Recognition of a bacterial glutathione transferase by a nanobody

The target is a bacterial glutathione transferase, from an enzyme family known for conjugating glutathione to reactive compounds. Its binding site is assembled mainly from helices and loops near the beginning, middle and end of the chain.

Target sequence: MKLYGHPGSTCTRKVLATLAEKGEEVEFVLVDLMGGEQKSLAHLARQPFGVVPVLEDGGFVLYESGAIVRYLDDRLPGARLVPADPRARAEMERWISVEHSYLAKPVSGILFQKVIAPMRGGRPDGAVVDEARAEAARVLDVVDAALAGRAYLAGDGFSLAEIGYLPVVESLFVAGEGELVASRENVAAWWDRVSGRPSWRRVIGKA

Starting nanobody: EVQLVESGGGLVQAGGSLRLSCVASGIDVEDAMLAWYRQPPGNERDWVATIENDKIRYADSVKGRFTVSRDNAKNTLYLQMNSLEPEDTATYYCWDLGYFIWGQGTLVTVSS

Predicted starting complex, target first:
């Protein structure tokens, strides 16, 4: 089983966190995102949109991190990350959809402006960052309210909803925007719980 | 575990030279995207240089004076600093883009 990706990619990190939660290892094939390898003919043959991650399991090639993590949860032994209860599973799916639809873009924008662009000699666009921060804050307000009286997004258990949020929320800390998390009581408590997991610490190179 | 450890900082007179080292563990410098940043006293961290796949980029303020190289056998990234100026006084940090991990930094003081 091969995983084509980059250890700093938020979508790659969702797959790595799933594998780590399962106690499974994979042959990791580094894709040079800064050099544009994701747009090479070889990579486009595996992923026509020119992005990472891509899973190769024998002859089966699968892209889209959301599809990959569900495939891995079903295929691999260990604790299930998709709840069996239909209502808990619907909650999981709702929060995954919220992250993808409303949180991913503003956080990606912040990370690009404050972290990626400077490494290439660029400067942050303050207006872009301010708007993205406000968008992320609005989403985190909704998440904070939903976490009141809950240990996890889907209820009582760690799920693929947490997998979806781990890399995106971590990116806020990487970009120096950790106050968005720390200022929200329920989000902060939840983040302390989920970011301390051995699986996540391995993904981010701290374990 | 990914760790970066900088060394080679110290006090140097204007016009002098200094070589900084960043020893990596948990990653291979040959395959990593690594950067040098510096934090002048009382200021934010400023980008200095980046190495990615043997391509090296420099901030305009250091071009022609600073050189990045690496020794894959020692898993070490270097910053050779020549023609140092008092404004180069800073704590210098090695940074890995793949894991977003900083070293602890090494202080460079350039006296006039």
């Amino acid at each position: 089983m091969k995983l084509y990706g980059h250890p700093g990619s938020t979508c790659t990190r969702k797959v790595l966190a799933t594998l780590a939660e399962k106690g499974e290892e994979v042959e990791f094939v580094l894709v040079d995102l800064m050099g544009g390898e994701q747009k090479s003919l070889a990579h486009l043959a595996r992923q026509p949109f020119g992005v990472v991650p891509v899973l190769e399991d024998g002859g089966f090639v699968l892209y889209e991190s959301g599809a990959i993590v569900r495939y891995l949860d079903d295929r691999l032994p260990g604790a299930r990350l998709v709840p069996a209860d239909p209502r808990a599973r619907a909650e999981m799916e709702r929060w995954i959809s919220v992250e993808h639809s409303y949180l991913a873009k503003p956080v990606s924008g912040i990370l690009f402006q404050k972290v990626i662009a400077p490494m290439r000699g660029g400067r942050p666009d303050g207006a872009v960052v301010d708007e993205a921060r406000a968008e992320a804050a609005r989403v985190l307000d909704v998440v904070d309210a939903a976490l009141a009286g809950r240990a996890y997004l889907a209820g009582d258990g760690f799920s693929l909803a947490e997998i979806g949020y781990l890399p995106v929320v971590e990116s806020l800390f990487v970009a120096g925007e950790g106050e968005l998390v720390a200022s929200r009581e329920n989000v902060a408590a939840w983040w302390d719980r989920v970011s301390g997991r051995p699986s996540w610490r391995r993904v981010i190179g701290k374990a | 575990e990914v760790q970066l450890v900088e060394s080679g900082g110290g006090l140097v007179q204007a016009g002098g030279s200094l070589r900084l080292s960043c020893v990596a563990s948990g990653i291979d410098v040959e395959d990593a995207m690594l950067a040098w940043y510096r934090q002048p006293p009382g200021n934010e961290r400023d980008w200095v240089a980046t190495i990615e796949n043997d391509k090296i980029r420099y901030a305009d303020s250091v071009k022609g004076r600073f050189t990045v190289s690496r020794d894959n056998a020692k898993n070490t990234l270097y910053l050779q600093m020549n023609s140092l100026e008092p404004e180069d006084t800073a704590t210098y940090y090695c940074w890995d883009l793949g894991y977003f991990i900083w070293g602890q930094g090494t202080l460079v003081t350039v006296s006039s």

Residues are numbered sequentially along each chain, without an antibody numbering scheme. All structures and binding effects described here are predicted by computation, and none is an experimental observation. Each candidate is built on, and compared with, the best design so far, called the reference.

1. L97M+G98E alters the binder's CDR3 loop, where Leu97 rests against target Met34, Ile116 and Met119, and Gly98 shares a backbone hydrogen bond with target Gly8. Introduced into the reference, the pair produces a predicted loss in binding and is not kept. Met97 retains the leucine's partners, whereas Glu98 loses the hydrogen bond and only grazes target His6, Pro7 and Gly8. The glutamate may fit poorly so close to the target backbone, but neither substitution is tested alone.

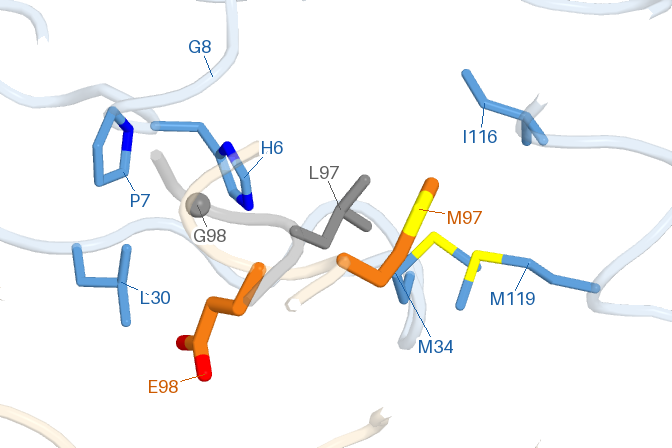
L97M+G98E near target His6, Pro7, Gly8, Met34, Ile116 and Met119, with old side chains gray, new ones orange and target residues blue. Each close-up shows one of several predicted models, with close polar atoms joined by dashes; the text goes by what most predictions agree on, which may be fewer bonds.

2. E52D+Y99G shortens two binder side chains. Glu52, in CDR2, touches target Met34, hydrogen-bonds to the Gly35 backbone and lies near the like-charged Asp32; Tyr99, in CDR3, covers target Pro7, Ile204 and Gly205. Relative to the reference, modelled binding deteriorates sharply, and the pair is dropped. No reliable binding mode emerges. Removing the ring plausibly costs nonpolar contact, although the aspartate may also contribute.

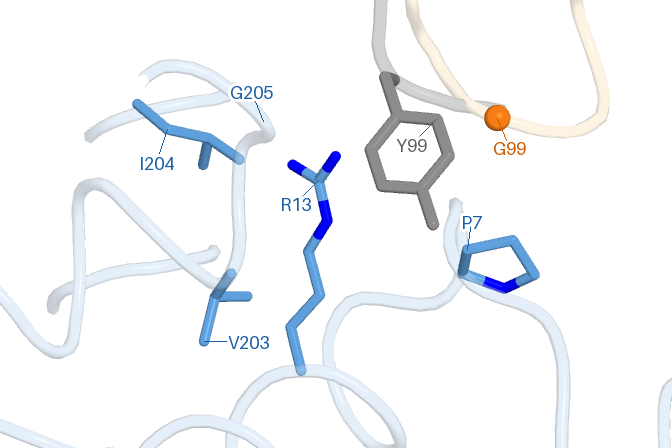
Y99G beside target Pro7, Arg13, Val203, Ile204 and Gly205.

3. Y99V replaces only the tyrosine lying over target Pro7, Ile204 and Gly205. Assessed against the reference, its predicted binding is judged far worse, so tyrosine stays. The model cannot place this binder with confidence. Valine is nonpolar but short and branched, which suggests that the position needs reach as well as hydrophobicity.

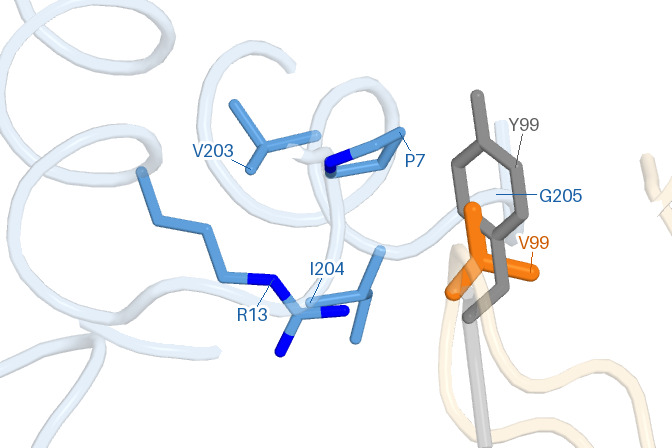
Y99V with target Pro7, Arg13, Ile204 and Gly205.

4. Y99E puts an acid in place of the same ring, against target Pro7, Ile204 and Gly205. Its computed effect on binding is strongly unfavorable, and the reference stands. The arrangement of the complex is again uncertain. A carboxylate is costly to strip of water, and this largely nonpolar patch probably offers little in return.

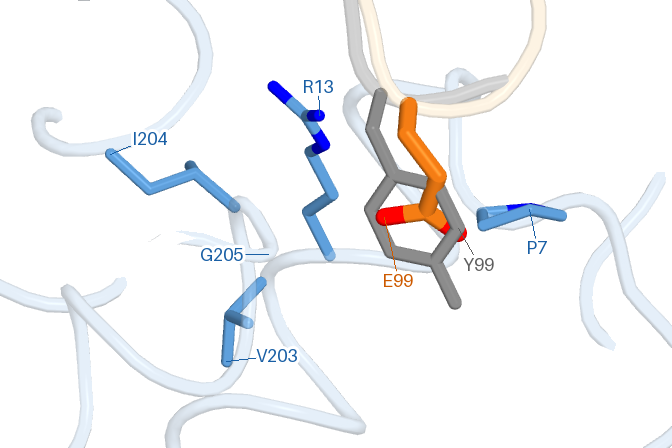
Y99E, with the variant superimposed on the earlier design's pose, near target Pro7, Ile204 and Gly205.

5. R57Y changes a CDR2 arginine that sits close to another positive charge, target Arg120. In the reference, it produces a predicted gain in binding and is carried forward. Tyr57 now lies against Arg120. The likely benefit is twofold: a repulsion disappears, and an aromatic face is a good partner for an arginine side chain.

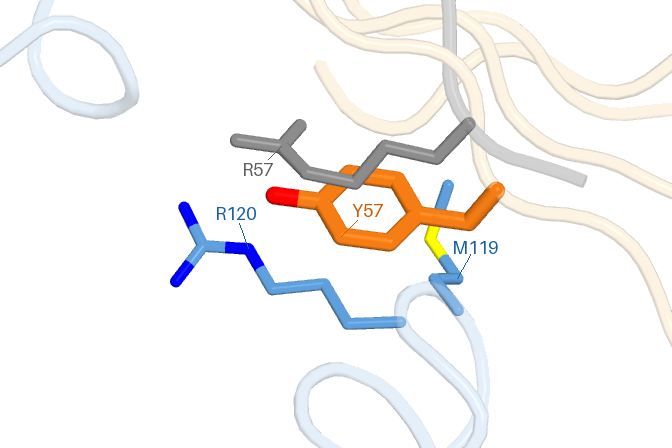
R57Y next to target Met119 and Arg120.

6. G98P replaces the CDR3 glycine whose backbone hydrogen-bonds to target Gly8. Modelled binding deteriorates severely relative to the reference, and glycine is retained. No dependable complex is obtained. Proline restricts the backbone and lacks an amide hydrogen, which the loop, with its present neighboring residues, may be unable to accommodate.

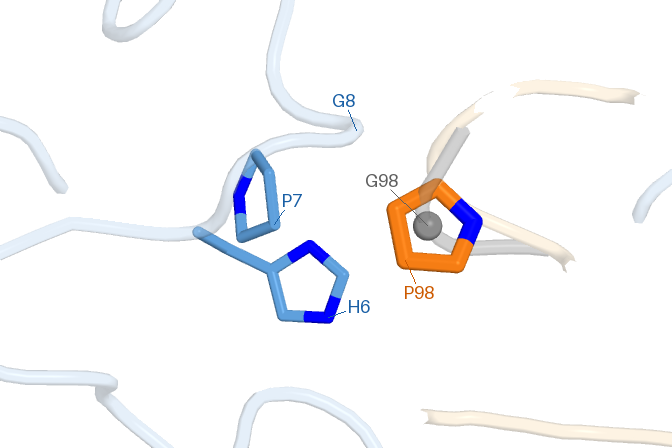
G98P beside target His6, Pro7 and Gly8.

7. L97F enlarges the CDR3 side chain that contacts target Met34, Ile116 and Met119. Compared with the reference, the variant is judged better in predicted binding and takes its place. Phe97 keeps all these partners and also reaches target His6, while binder Trp47 gains a hydrogen bond to the Met119 backbone. The broad ring probably fills this hydrophobic region more completely than leucine does.

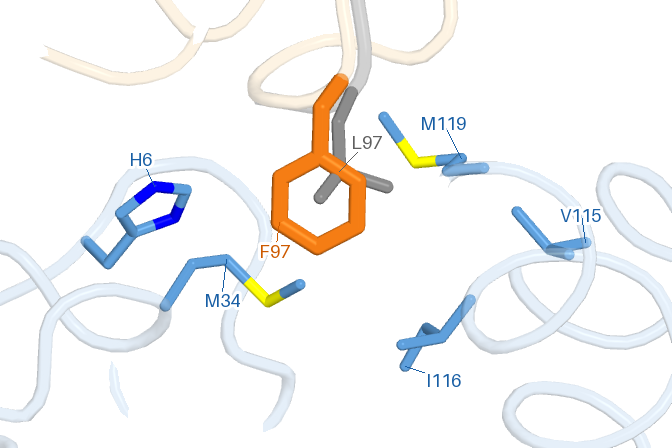
L97F among target His6, Met34, Val115, Ile116 and Met119.

8. Y57F+Y99Q removes the hydroxyl from the binder tyrosine on target Arg120 and puts an amide in place of the one on target Pro7, Ile204 and Gly205. The computed effect on binding is strongly unfavorable, and both tyrosines stay. Phe57 makes only glancing contact with target Met119 and Arg120, as does Gln99 with Pro7 and Arg13. A new salt bridge from binder Glu44 to target Lys114 evidently does not compensate. The loss fits the earlier results at position 99, but Y57F may share responsibility.

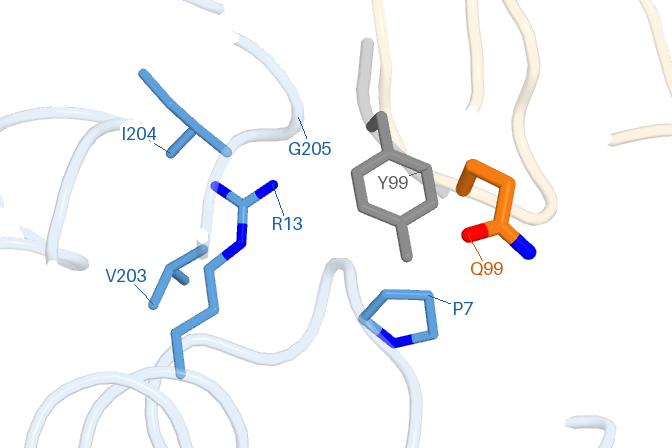
Y99Q near target Pro7, Arg13, Ile204 and Gly205.

9. G98P again replaces the glycine bonded to target Gly8, this time next to binder Phe97. Introduced into this reference, it produces essentially no net change in predicted binding and is not adopted. Pro98 lies against target His6, Pro7 and Gly8, and its backbone hydrogen-bonds to Arg13, while binder Phe100 loses contact with Gly8 and Arg13. These changes may cancel. Since the candidate differs from candidate 6 only at position 97, the phenylalanine appears to make proline tolerable.

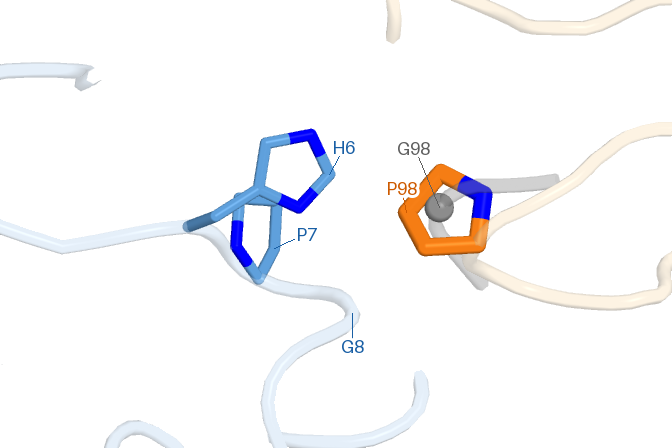
G98P against target His6, Pro7 and Gly8.

10. G98P+F100R combines the proline, in place of the glycine bonded to target Gly8, with replacement of the CDR3 phenylalanine that touches target Gly8, Arg13 and Val174. Relative to the reference, modelled binding improves, and both substitutions are carried forward. Pro98 contacts target Pro7, Gly8 and Arg13. Arg100 forms a salt bridge with target Glu170 and lies along Phe173 and Val174, although the like-charged Lys206 is nearby. Proline alone was neutral, so arginine makes the difference in this setting, probably by pairing its charged tip while its aliphatic stem covers nonpolar surface.

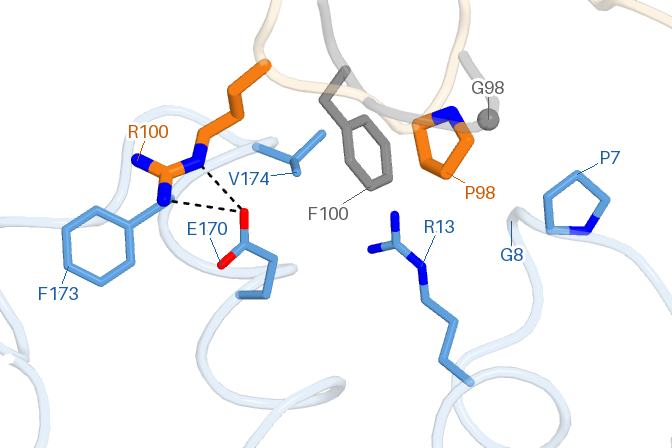
G98P+F100R, with the old binder superimposed on the new pose, near target Pro7, Gly8, Arg13, Glu170, Phe173 and Val174.

11. T50W+R100M changes CDR2 Thr50, which touches target Met119 and hydrogen-bonds to its backbone, together with the arginine paired with target Glu170. Against the reference, predicted binding is judged far worse, and neither is kept. The model finds no convincing placement. Methionine cannot form the salt bridge, and tryptophan may be too bulky for the threonine's space; either could account for the result.

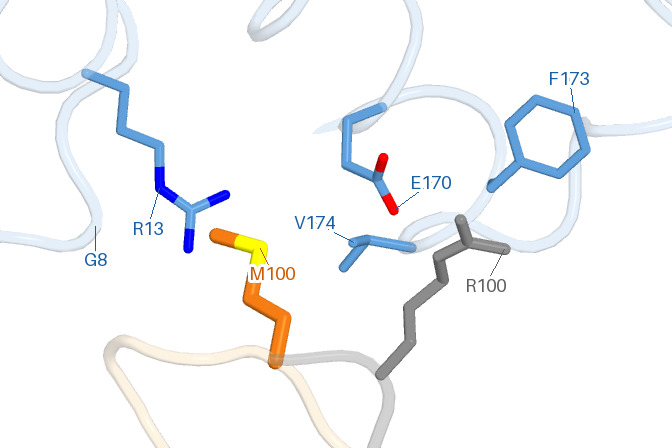
R100M near target Gly8, Arg13, Glu170, Phe173 and Val174.

12. Y99G, now on its own, removes a ring that in this reference contacts target Ile204 and Gly205. Its computed effect on binding is unfavorable, so tyrosine remains. Gly99 merely brushes target Val174, and binder Ile101 loses its contact with Gly205. Even in the remodelled loop, a substantial side chain seems necessary to hold the target's C-terminal segment.

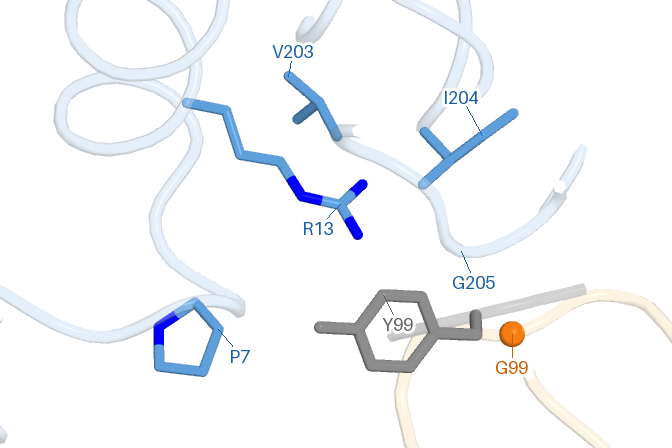
Y99G with target Pro7, Val203, Ile204 and Gly205.

13. P98G restores glycine where binder Pro98 contacts target Pro7, Gly8 and Arg13. Placed in the reference, it produces a large predicted loss in binding, and proline stays. The backbone hydrogen bond to Gly8 returns, but binder Asp31, Asn53 and Phe97 lose contacts with target Leu30, Asp32 and Leu111, respectively. Proline, neutral beside Phe100, thus matters beside Arg100, perhaps because it holds the loop in a shape that the arginine requires.

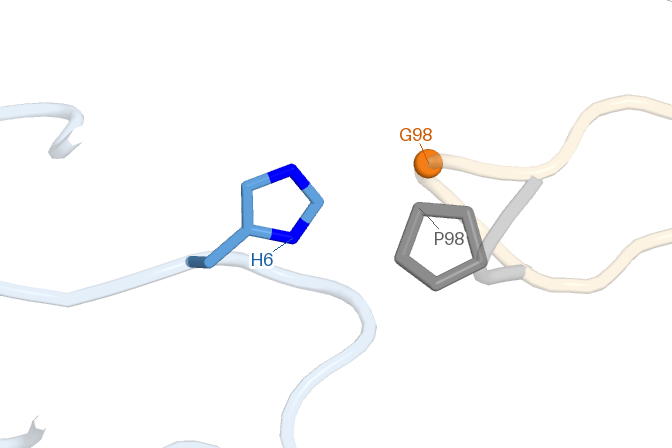
P98G, with the old binder superimposed on the new pose, near target His6.

14. N53T+Y99M replaces CDR2 Asn53, which hydrogen-bonds to target Asp32, and the tyrosine on target Ile204 and Gly205. Modelled binding persists about unchanged, and the reference is retained. Thr53 touches Asp32 without the hydrogen bond, Met99 keeps the contact with Ile204, and binder Glu52 gains a hydrogen bond to target His6. A long nonpolar chain can apparently stand in for the ring, although opposing effects of the two substitutions cannot be excluded.

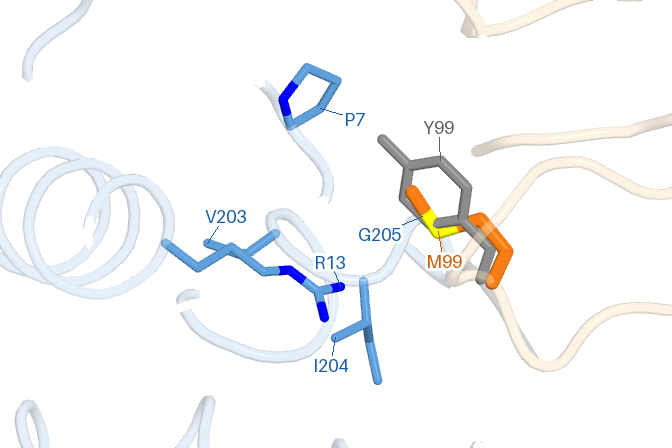
Y99M beside target Pro7, Val203, Ile204 and Gly205.

15. D31Y+Y99W introduces large aromatics at CDR1 Asp31, which touches target Leu30, and at Tyr99, which rests on target Ile204 and Gly205. Assessed against the reference, the candidate is judged better in predicted binding, and both are carried forward. Tyr31 lies across target Leu30 and Asp32, and its backbone hydrogen-bonds to His6. Trp99 spans target Pro7, Ile204 and Gly205. Binder Asn53 exchanges its hydrogen bond to Asp32 for contact with target Met34 and Gly35. Broader packing and removal of an acid near Asp32 may both help, but the gain cannot be divided between the substitutions.

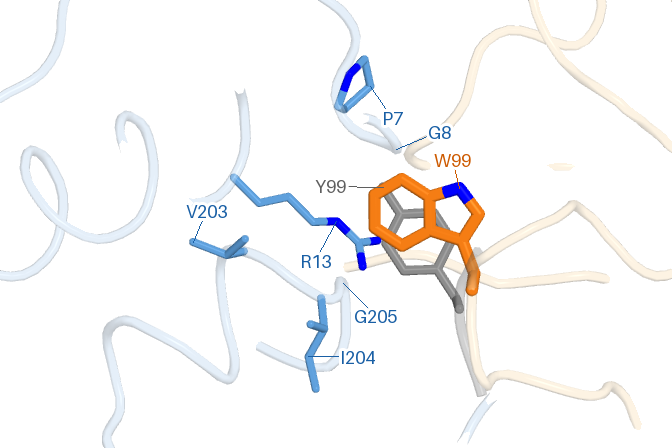
Y99W among target Pro7, Gly8, Arg13, Ile204 and Gly205.

16. M33I changes the CDR1 methionine that contacts both target Met34 and Met119. The computed effect on binding is unfavorable, and methionine is kept. Ile33 touches only Met34, and binder Asn53 loses contact with target Gly35. The shorter, branched side chain probably cannot bridge the two target methionines.

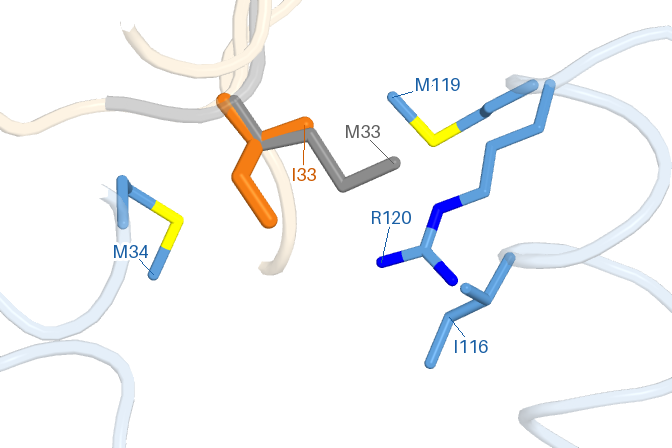
M33I near target Met34, Ile116, Met119 and Arg120.

17. Y31I replaces the binder tyrosine that covers target Leu30 and Asp32 and bonds through its backbone to His6. Introduced into the reference, it produces a predicted loss in binding and is not adopted. Ile31 still touches Leu30 and Asp32, but the hydrogen bond is gone. Because that bond involves the main chain, the tyrosine may act partly by positioning CDR1.

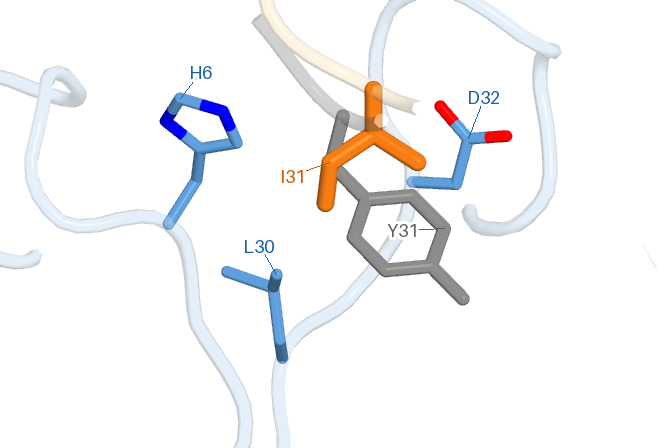
Y31I beside target His6, Leu30 and Asp32.

The best design overall is candidate 15, which carries D31Y+R57Y+L97F+G98P+Y99W+F100R. Its predicted binding is far better than that of the starting nanobody, and its interface is modelled with confidence.

Final nanobody: EVQLVESGGGLVQAGGSLRLSCVASGIDVEYAMLAWYRQPPGNERDWVATIENDKIYYADSVKGRFTVSRDNAKNTLYLQMNSLEPEDTATYYCWDFPWRIWGQGTLVTVSS

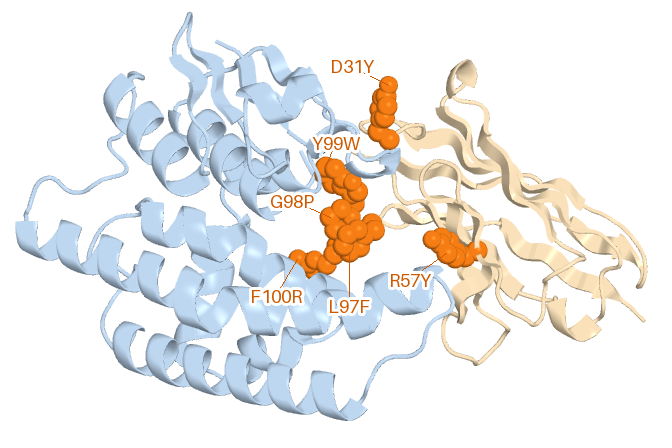
The whole final complex, with the target pale blue, the binder pale orange and side chains that differ from the start as orange spheres.

Against this target, the predictions favor a hydrophobic center built largely from CDR3. Binder position 97 is best served by phenylalanine, which in the final model meets target Leu111, Val115, Ile116, Met119 and Val174, supported by binder Trp95 and by a flexible Met33 reaching both target Met34 and Met119. Position 99 calls for a large, mostly nonpolar side chain over target Pro7, Ile204 and Gly205: tryptophan or tyrosine, and possibly methionine. Arginine at 100, paired with target Glu170, is favored together with proline at 98, whose value depends on its neighbors.

Around this center, the predictions favor tyrosine at 57 against target Arg120 and tyrosine at 31 over target Leu30 and Asp32. The final model also retains binder Thr50, bonded to the target's Met119 backbone, and Glu52, now in a salt bridge with Arg120. The models argue against a positive charge at 57, small or strongly polar side chains at 99, isoleucine at 31 or 33, proline at 98 beside Leu97, and glycine at 98 once Arg100 is present.